A protein surface rich in arginine and histidine poses a mixed chemical problem. Its charged and polar groups need partners to replace the water they lose on binding, while the nonpolar side chains between them need a close steric fit. The site considered here, on a DNA ligase D 3'-phosphoesterase domain-containing protein, is such a surface, formed mostly of strands and neighboring loops. The binder is a nanobody of 126 residues. All structures and effects on binding described here are computed predictions, not laboratory measurements.

The target sequence is: MDGEDDGLRDYHGKRDFGRTGEPAGPGAPGEGGAPGGDGPPRFVVQIHDASTLHFDFRLQVADVLKSWSVPKGPSADPRDKRLAVPTEDHPLEYEEFEGVIPAGEYGGGTVIVWDHGTYEPLSHDRRGRPVDFAESLAHGHARFRLHGAKLRGEYALTRFRGGPDGDAGADAAWLLVKTAGGGRGHGTPDPRRARSARTGRTLARVAAEHGEE

The starting nanobody sequence is: QVQLVESGGGSVQAGGSLRLSCAASGNTRNIDLMGWFRQAPGKEREGVAALKVIIEIAYYADSVKGRFTVSLDNAKNTVYLQMNSLKPEDTALYYCAADWGYDDDGLLKPEQYDYWGQGTQVTVSA

Predicted complex (target, then binder):
Amino acid sequence: MDGEDDGLRDYHGKRDFGRTGEPAGPGAPGEGGAPGGDGPPRFVVQIHDASTLHFDFRLQVADVLKSWSVPKGPSADPRDKRLAVPTEDHPLEYEEFEGVIPAGEYGGGTVIVWDHGTYEPLSHDRRGRPVDFAESLAHGHARFRLHGAKLRGEYALTRFRGGPDGDAGADAAWLLVKTAGGGRGHGTPDPRRARSARTGRTLARVAAEHGEE
Amino acid sequence: QVQLVESGGGSVQAGGSLRLSCAASGNTRNIDLMGWFRQAPGKEREGVAALKVIIEIAYYADSVKGRFTVSLDNAKNTVYLQMNSLKPEDTALYYCAADWGYDDDGLLKPEQYDYWGQGTQVTVSA
């Protein structure tokens, strides 16, 4: 049954959806699939207070959110080159997830949607024609413009270590870099004080509302 | 739309150093890759080094690793090739090249690049 939707296999294999509030997405046992949208592709940046406080950067590509852990978070300062480590694909519905993942579960901790919005693929071939965005990522270099509440302007994700044919023993690693334009921004805000673009809540507020009182 | 001008070539004794420059002008905003190539008489043009401009990380042909270094001055849209410990086999016409996109497998392949400079001669005597 699940062979055709294998893009979320790793996501499903790591989680017990009876124990977390995380969306299961298509292909999970007992869950219906969400229909694909045909609007502009979406992005999300989540802050995750887990064993290590970090940001997650996700881009909609086809029916999944391609995902990277960005420990220091995306930066609006073009001089910052932020490590982005690929992680498993997520279902599209994960864009809206805010909440607490229980201790003991994979990724246990508090999550807020720090930023979200649409994006425009900007990668072009050597003749200036648009390149399929999934192919740009497979080639290790993708440019895009973000239209978020916090992040705006042009960014690039560029692999610098590893890849499909990477060196033996090297894990894939990318850099996320602001390249041009957009609104105001200087570096990355303090994740402890940052507010959700979806709800206005901080990590502390979301944790408090969940409450183990 | 993009013009590339190399400079800094010349003659040097083996063991010496030279620094090549490549100034880019025109519509340079979308240049993602810059490369250095060389062509000795009777040989095919070969890749020497490449720079992923946005992340400023360079990649080198095995024959030059440890001796050549690429650097970038973004304010001047200029890429440099510092060539140390030069050998007679480094003698060649050196070209700067640039491209708007790339495939990681093609960084040192001339077919990857659309924009080329005119070349600057480097001659290394024994």

Numbering runs sequentially along each chain and follows no antibody convention. Each mutant is made from, and compared with, the best design so far, called the template. All three binding loops initially meet the target: CDR1 at target His141 and Arg143, CDR2 across the strands, and CDR3 around target Arg126, His139 and Arg159.

The Asp104Asn mutant is predicted to bind the target less well than the template. In CDR3, Asp104 forms a salt bridge with target Arg159 and a main-chain hydrogen bond with target His139. Asparagine still bonds to the His139 backbone but has no charge to pair with the arginine, which probably explains the loss. Elsewhere, binder Tyr102 gains a hydrogen bond to target Thr158, and binder Ile54 loses contact with target Ala156.

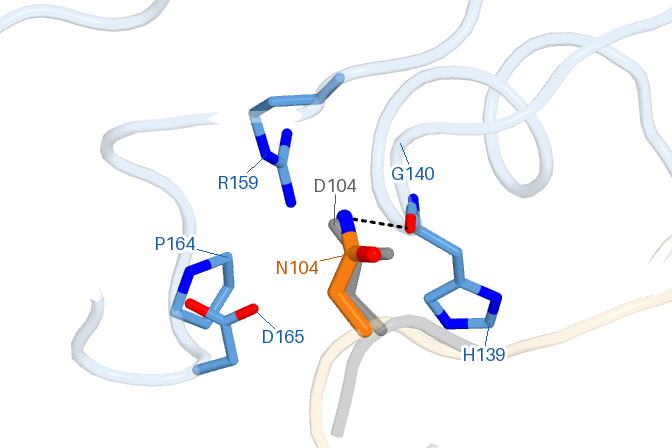
Asp104Asn is shown with the old side chain in gray, the new one in orange, and target residues including His139 and Arg159 in blue. Only one of the repeated predictions is pictured each time, with dashes for its possible hydrogen bonds; the text counts only contacts that most of the models share.

Carrying Arg29Trp, the binder is impaired in predicted binding. Arg29 of CDR1 only grazes target Arg143, and the tryptophan mutant cannot be placed reliably. So marginal a contact does little to explain the loss, although a rigid aromatic group may be harder to accommodate than a flexible, well-solvated side chain.

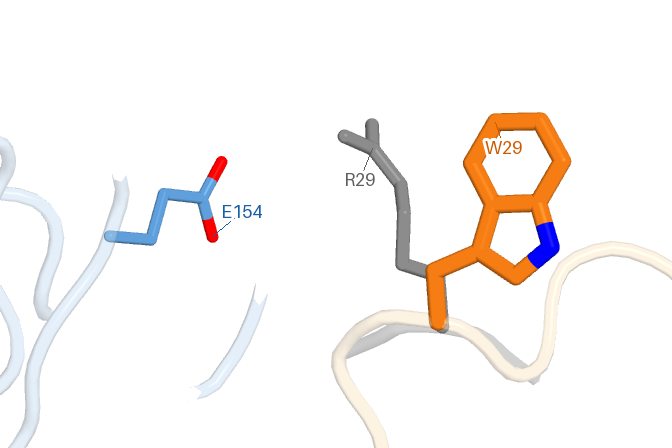
Arg29Trp is shown with target Glu154.

After Ile54Gly, the binder is expected to show a large loss in affinity. Ile54 of CDR2 lies against target Arg143, Ala156, Val177 and Thr179, a patch of the strands that offers considerable hydrocarbon surface. The mutant's pose is uncertain, but glycine has no side chain to cover this patch and may also loosen the loop.

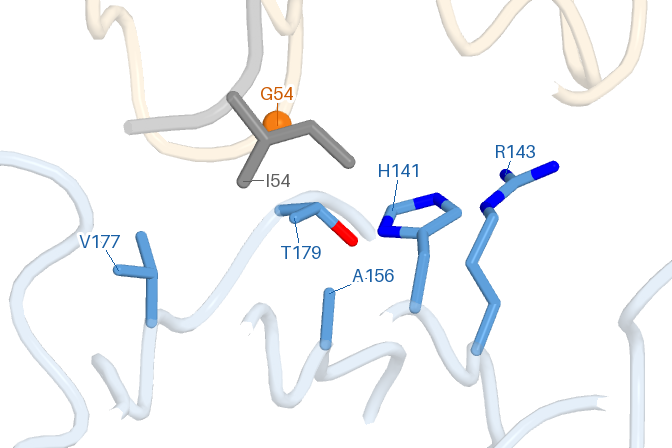
Ile54Gly is shown with target His141, Arg143, Ala156, Val177 and Thr179.

Where Ile54Thr is made, predicted affinity falls. Threonine keeps the branched shape of isoleucine but is smaller and polar, and it makes only glancing contact with target Lys81, His141, Ala156, Val177 and Thr179. That it costs less than glycine suggests that partial filling helps, while the patch prefers a larger nonpolar group.

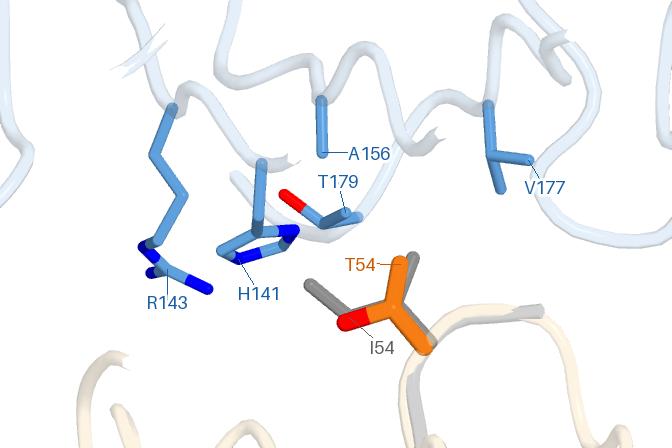
Ile54Thr is shown among target residues including Ala156, Val177 and Thr179.

Given Asp104Trp, binding is expected to be diminished. No dependable pose emerges, so the contacts of the tryptophan are unknown. Like asparagine, however, it cannot replace the salt bridge to target Arg159, and the two results together point to a need for negative charge here.

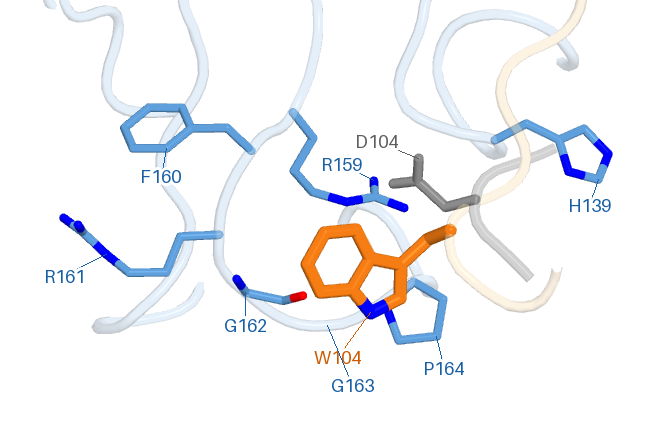
Asp104Trp is shown with target His139 and the stretch from Arg159 to Pro164.

Tyr102Arg is computed to be unfavorable for binding. Tyr102 of CDR3 both rests against target His141 and hydrogen bonds to it, whereas arginine merely brushes target His139. New packing of binder Lys52 on target Thr158, and of binder Trp100 on target His124, does not compensate. A ring bearing a hydroxyl seems to suit the histidine better than a flexible cation does.

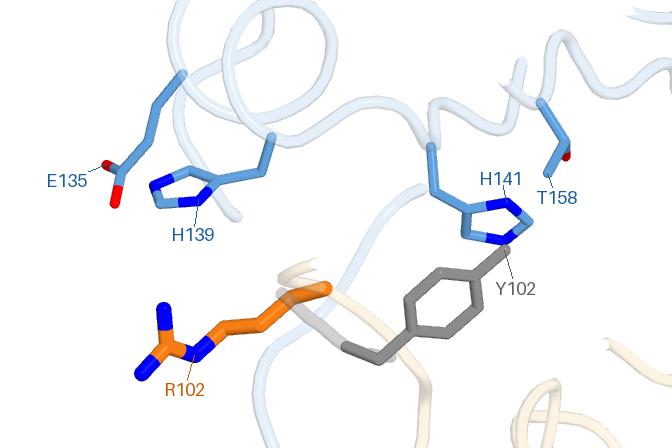
Tyr102Arg is shown with target Glu135, His139, His141 and Thr158.

The Tyr59Lys mutant is predicted to bind more weakly. Tyr59 of CDR2 hydrogen bonds to the backbone of target Phe160. The mutant's geometry is unresolved, but lysine plausibly holds its donor group less firmly in place, and it brings positive charge toward an already basic surface.

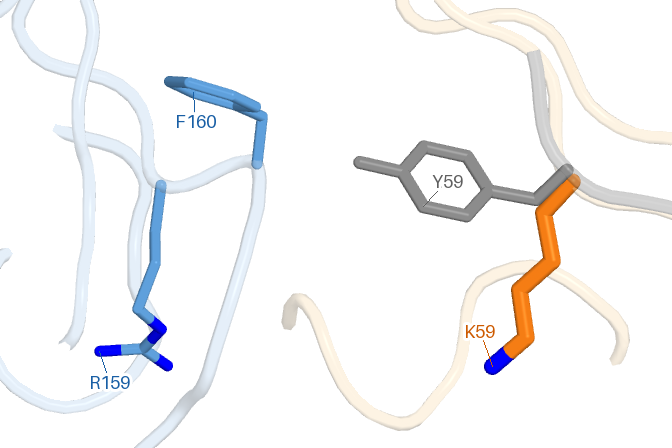
Tyr59Lys is shown with target Arg159 and Phe160.

Carrying Arg29Asn, the binder is essentially unchanged in predicted binding. Asparagine skims target Arg143 much as arginine does. Position 29 therefore appears not to need its charge, accepting a small polar residue although it does not accept tryptophan. The starting design remains the template.

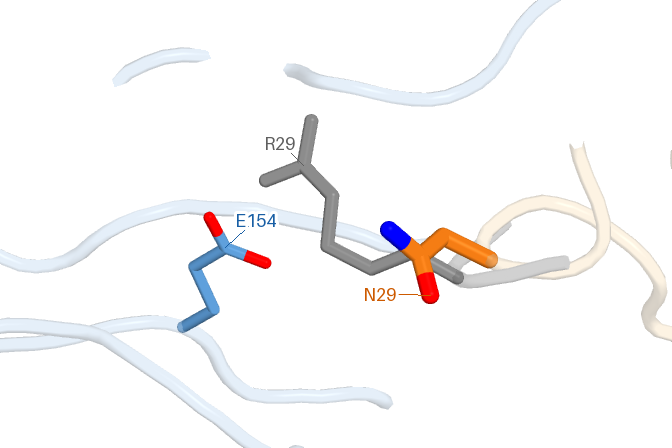
Arg29Asn is shown with target Glu154.

After Asp103Asn, the binder is expected to gain affinity, and this mutant becomes the template. Both side chains lie against target His139, so the contacts do not account for the gain. One possibility is that a neutral amide is cheaper to withdraw from water than a carboxylate that, unlike neighboring Asp104, has no salt bridge.

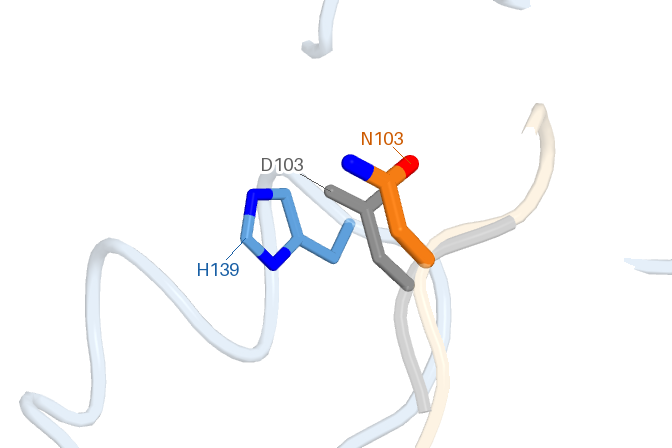
Asp103Asn is shown with target His139.

Where Asp105Lys is made, predicted affinity is roughly preserved. Asp105 has no persistent target contact in the template, while lysine reaches target Pro164. Binder Trp100 also gains packing with target Arg126, and binder Asn103 a hydrogen bond to target His139. The added contacts bring no evident net benefit, and the substitution is not kept.

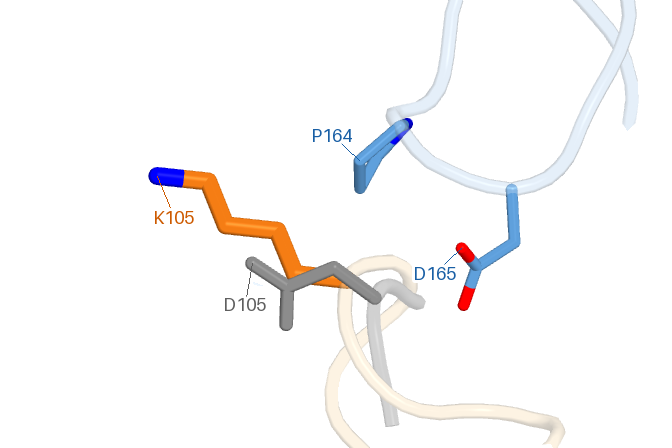
Asp105Lys is shown with target Pro164 and Asp165.

Given Ile57Val, modelled binding is about the same. Ile57 of CDR2 sits against target Phe160, and valine, one carbon smaller, only just reaches it. Close packing at this point seems to contribute little. The template retains isoleucine.

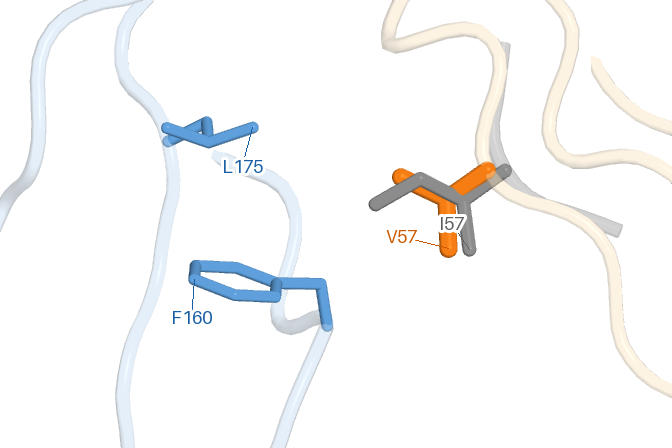
Ile57Val is shown with target Phe160 and Leu175.

Asp99Asn is computed to be favorable for binding, and it joins Asp103Asn in the template. Neither residue at this CDR3 position contacts the target consistently, so direct interactions offer no explanation. Removing the charge may alter the preferred conformation of the loop or ease its desolvation.

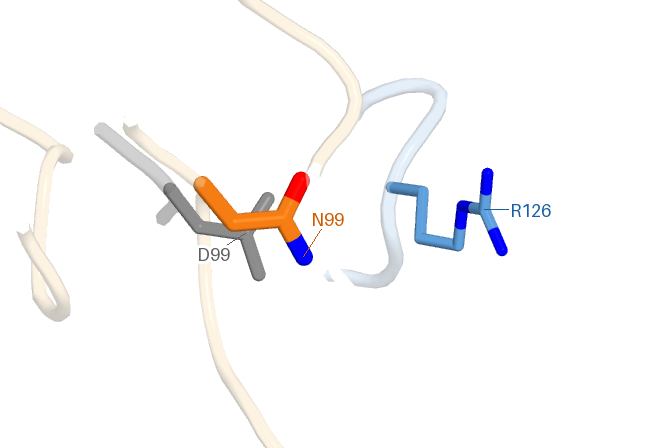
Asp99Asn is shown with target Arg126.

The mutant combining Ile54Ser and Tyr102Phe is predicted to bind far less well, and neither new side chain can be located with confidence. Serine lacks the nonpolar bulk that covers target Ala156 and Val177, while phenylalanine lacks the hydroxyl available for bonding to target His141. The earlier substitutions at position 54 make serine a likely contributor, but the two effects cannot be separated.

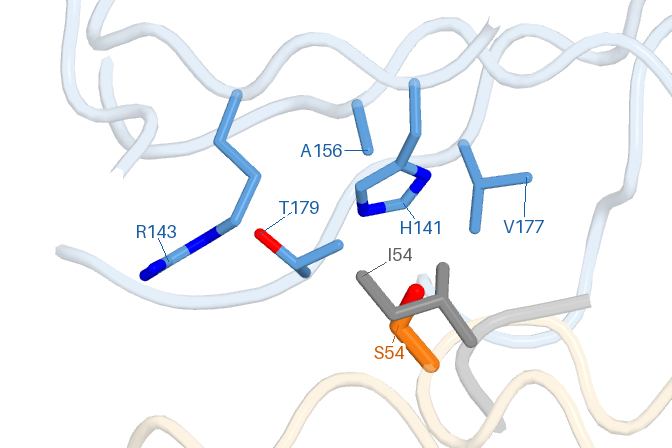
Ile54Ser is shown with target His141, Arg143, Ala156, Val177 and Thr179.

Carrying Tyr113Asn, the binder is severely impaired in predicted binding. Neither tyrosine nor asparagine at this CDR3 position makes a lasting target contact, yet binder Tyr102 loses its hydrogen bond to target His141. The effect is presumably indirect, with the ring of Tyr113 supporting the loop conformation that presents other residues.

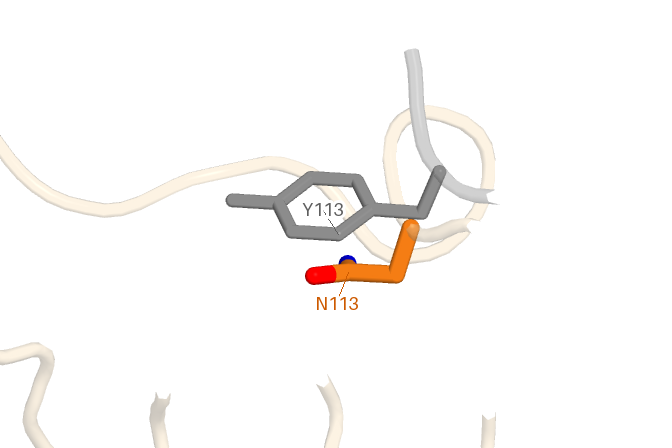
Tyr113Asn is shown with no target residue near enough to be drawn.

After Trp100Tyr and Glu111Asp together, the binder is expected to show higher affinity, and both are carried forward. Trp100 only lightly meets target His124, Asp125, Arg126 and Gly128, whereas Tyr100 settles against target Arg126, Arg127 and Gly128 and forms a backbone-to-backbone hydrogen bond with Arg126. Asp111 adds a backbone hydrogen bond to the same arginine, where Glu111 has no stable contact in the template. Binder Asn99 now also packs against that arginine, and binder Asn30 gains packing and a hydrogen bond with target Arg143. The two smaller side chains may let CDR3 fit the target loop more closely, though neither can be credited alone.

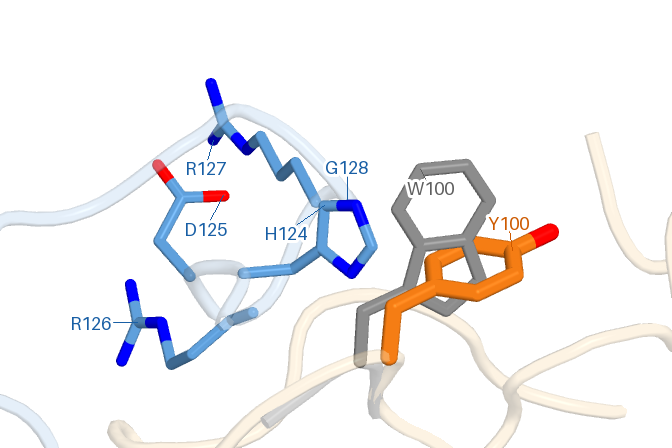
Trp100Tyr is shown with the target loop from His124 to Gly128.

Where Leu107His and Gln112Tyr are made, predicted affinity drops sharply, and neither is retained. Position 107 has no regular target contact before or after, while the backbone hydrogen bond from Gln112 to target Arg126 gives way to a faint contact by tyrosine. Binder Tyr100 and Tyr115 lose their packing on target Arg126 and Arg127, respectively, and binder Tyr59 loses its bond to target Phe160. Binder Arg29 also approaches the like charge of target Arg145, although binder Tyr102 gains contact with target Thr158. Such scattered changes suggest a shift of the whole interface, which either substitution could cause.

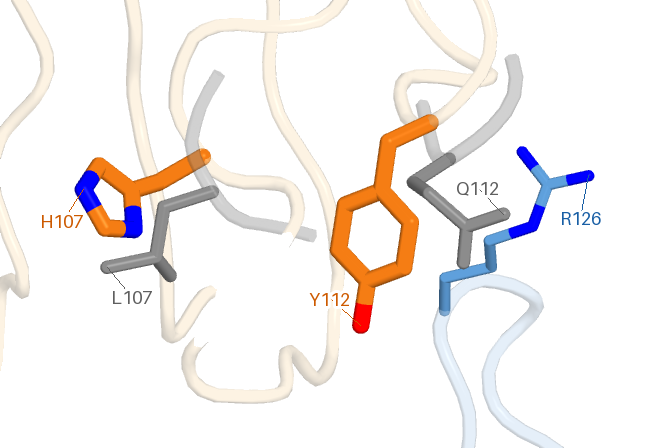
Gln112Tyr and Leu107His are shown with target Arg126.

The best design overall thus carries Asp99Asn, Trp100Tyr, Asp103Asn and Glu111Asp, all in CDR3. It is predicted to bind far better than the starting nanobody, and its interface is modelled with confidence.

Its sequence is: QVQLVESGGGSVQAGGSLRLSCAASGNTRNIDLMGWFRQAPGKEREGVAALKVIIEIAYYADSVKGRFTVSLDNAKNTVYLQMNSLKPEDTALYYCAANYGYNDDGLLKPDQYDYWGQGTQVTVSA

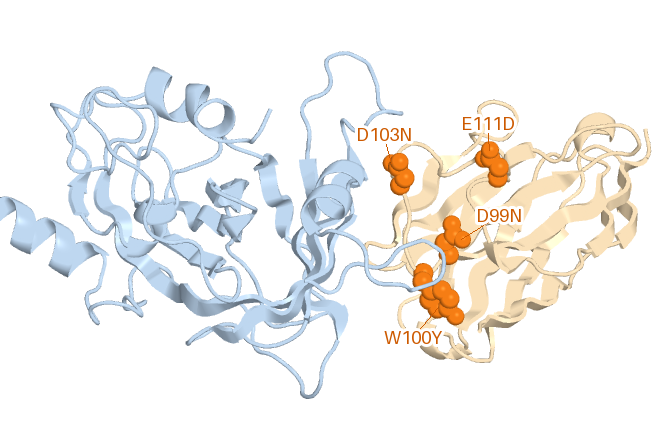
The final complex is shown with the target in pale blue, the binder in pale orange, and the side chains that differ from the start as orange spheres.

Against this target, the predictions favor a binder with a substantial aliphatic side chain at position 54 for the patch around target Ala156 and Val177, a carboxylate at 104 for target Arg159, and tyrosines at 59 and 102 for the backbone of target Phe160 and for target His141. Binder Asp32 and Asp114 also pair with target arginines in the final interface, although no mutant tests them. Neutral amides are preferred at 99 and 103, where aspartate forms no salt bridge to the target, and Tyr100 together with Asp111 suits the loop around target Arg126. There is some latitude for asparagine at 29, valine at 57 and lysine at 105. The predictions disfavor small or polar residues at 54, loss of the charge at 104, cations in place of Tyr59 or Tyr102, tryptophan at 29, and His107 combined with Tyr112. They also favor keeping Tyr113, which appears to support the interface without directly engaging the target.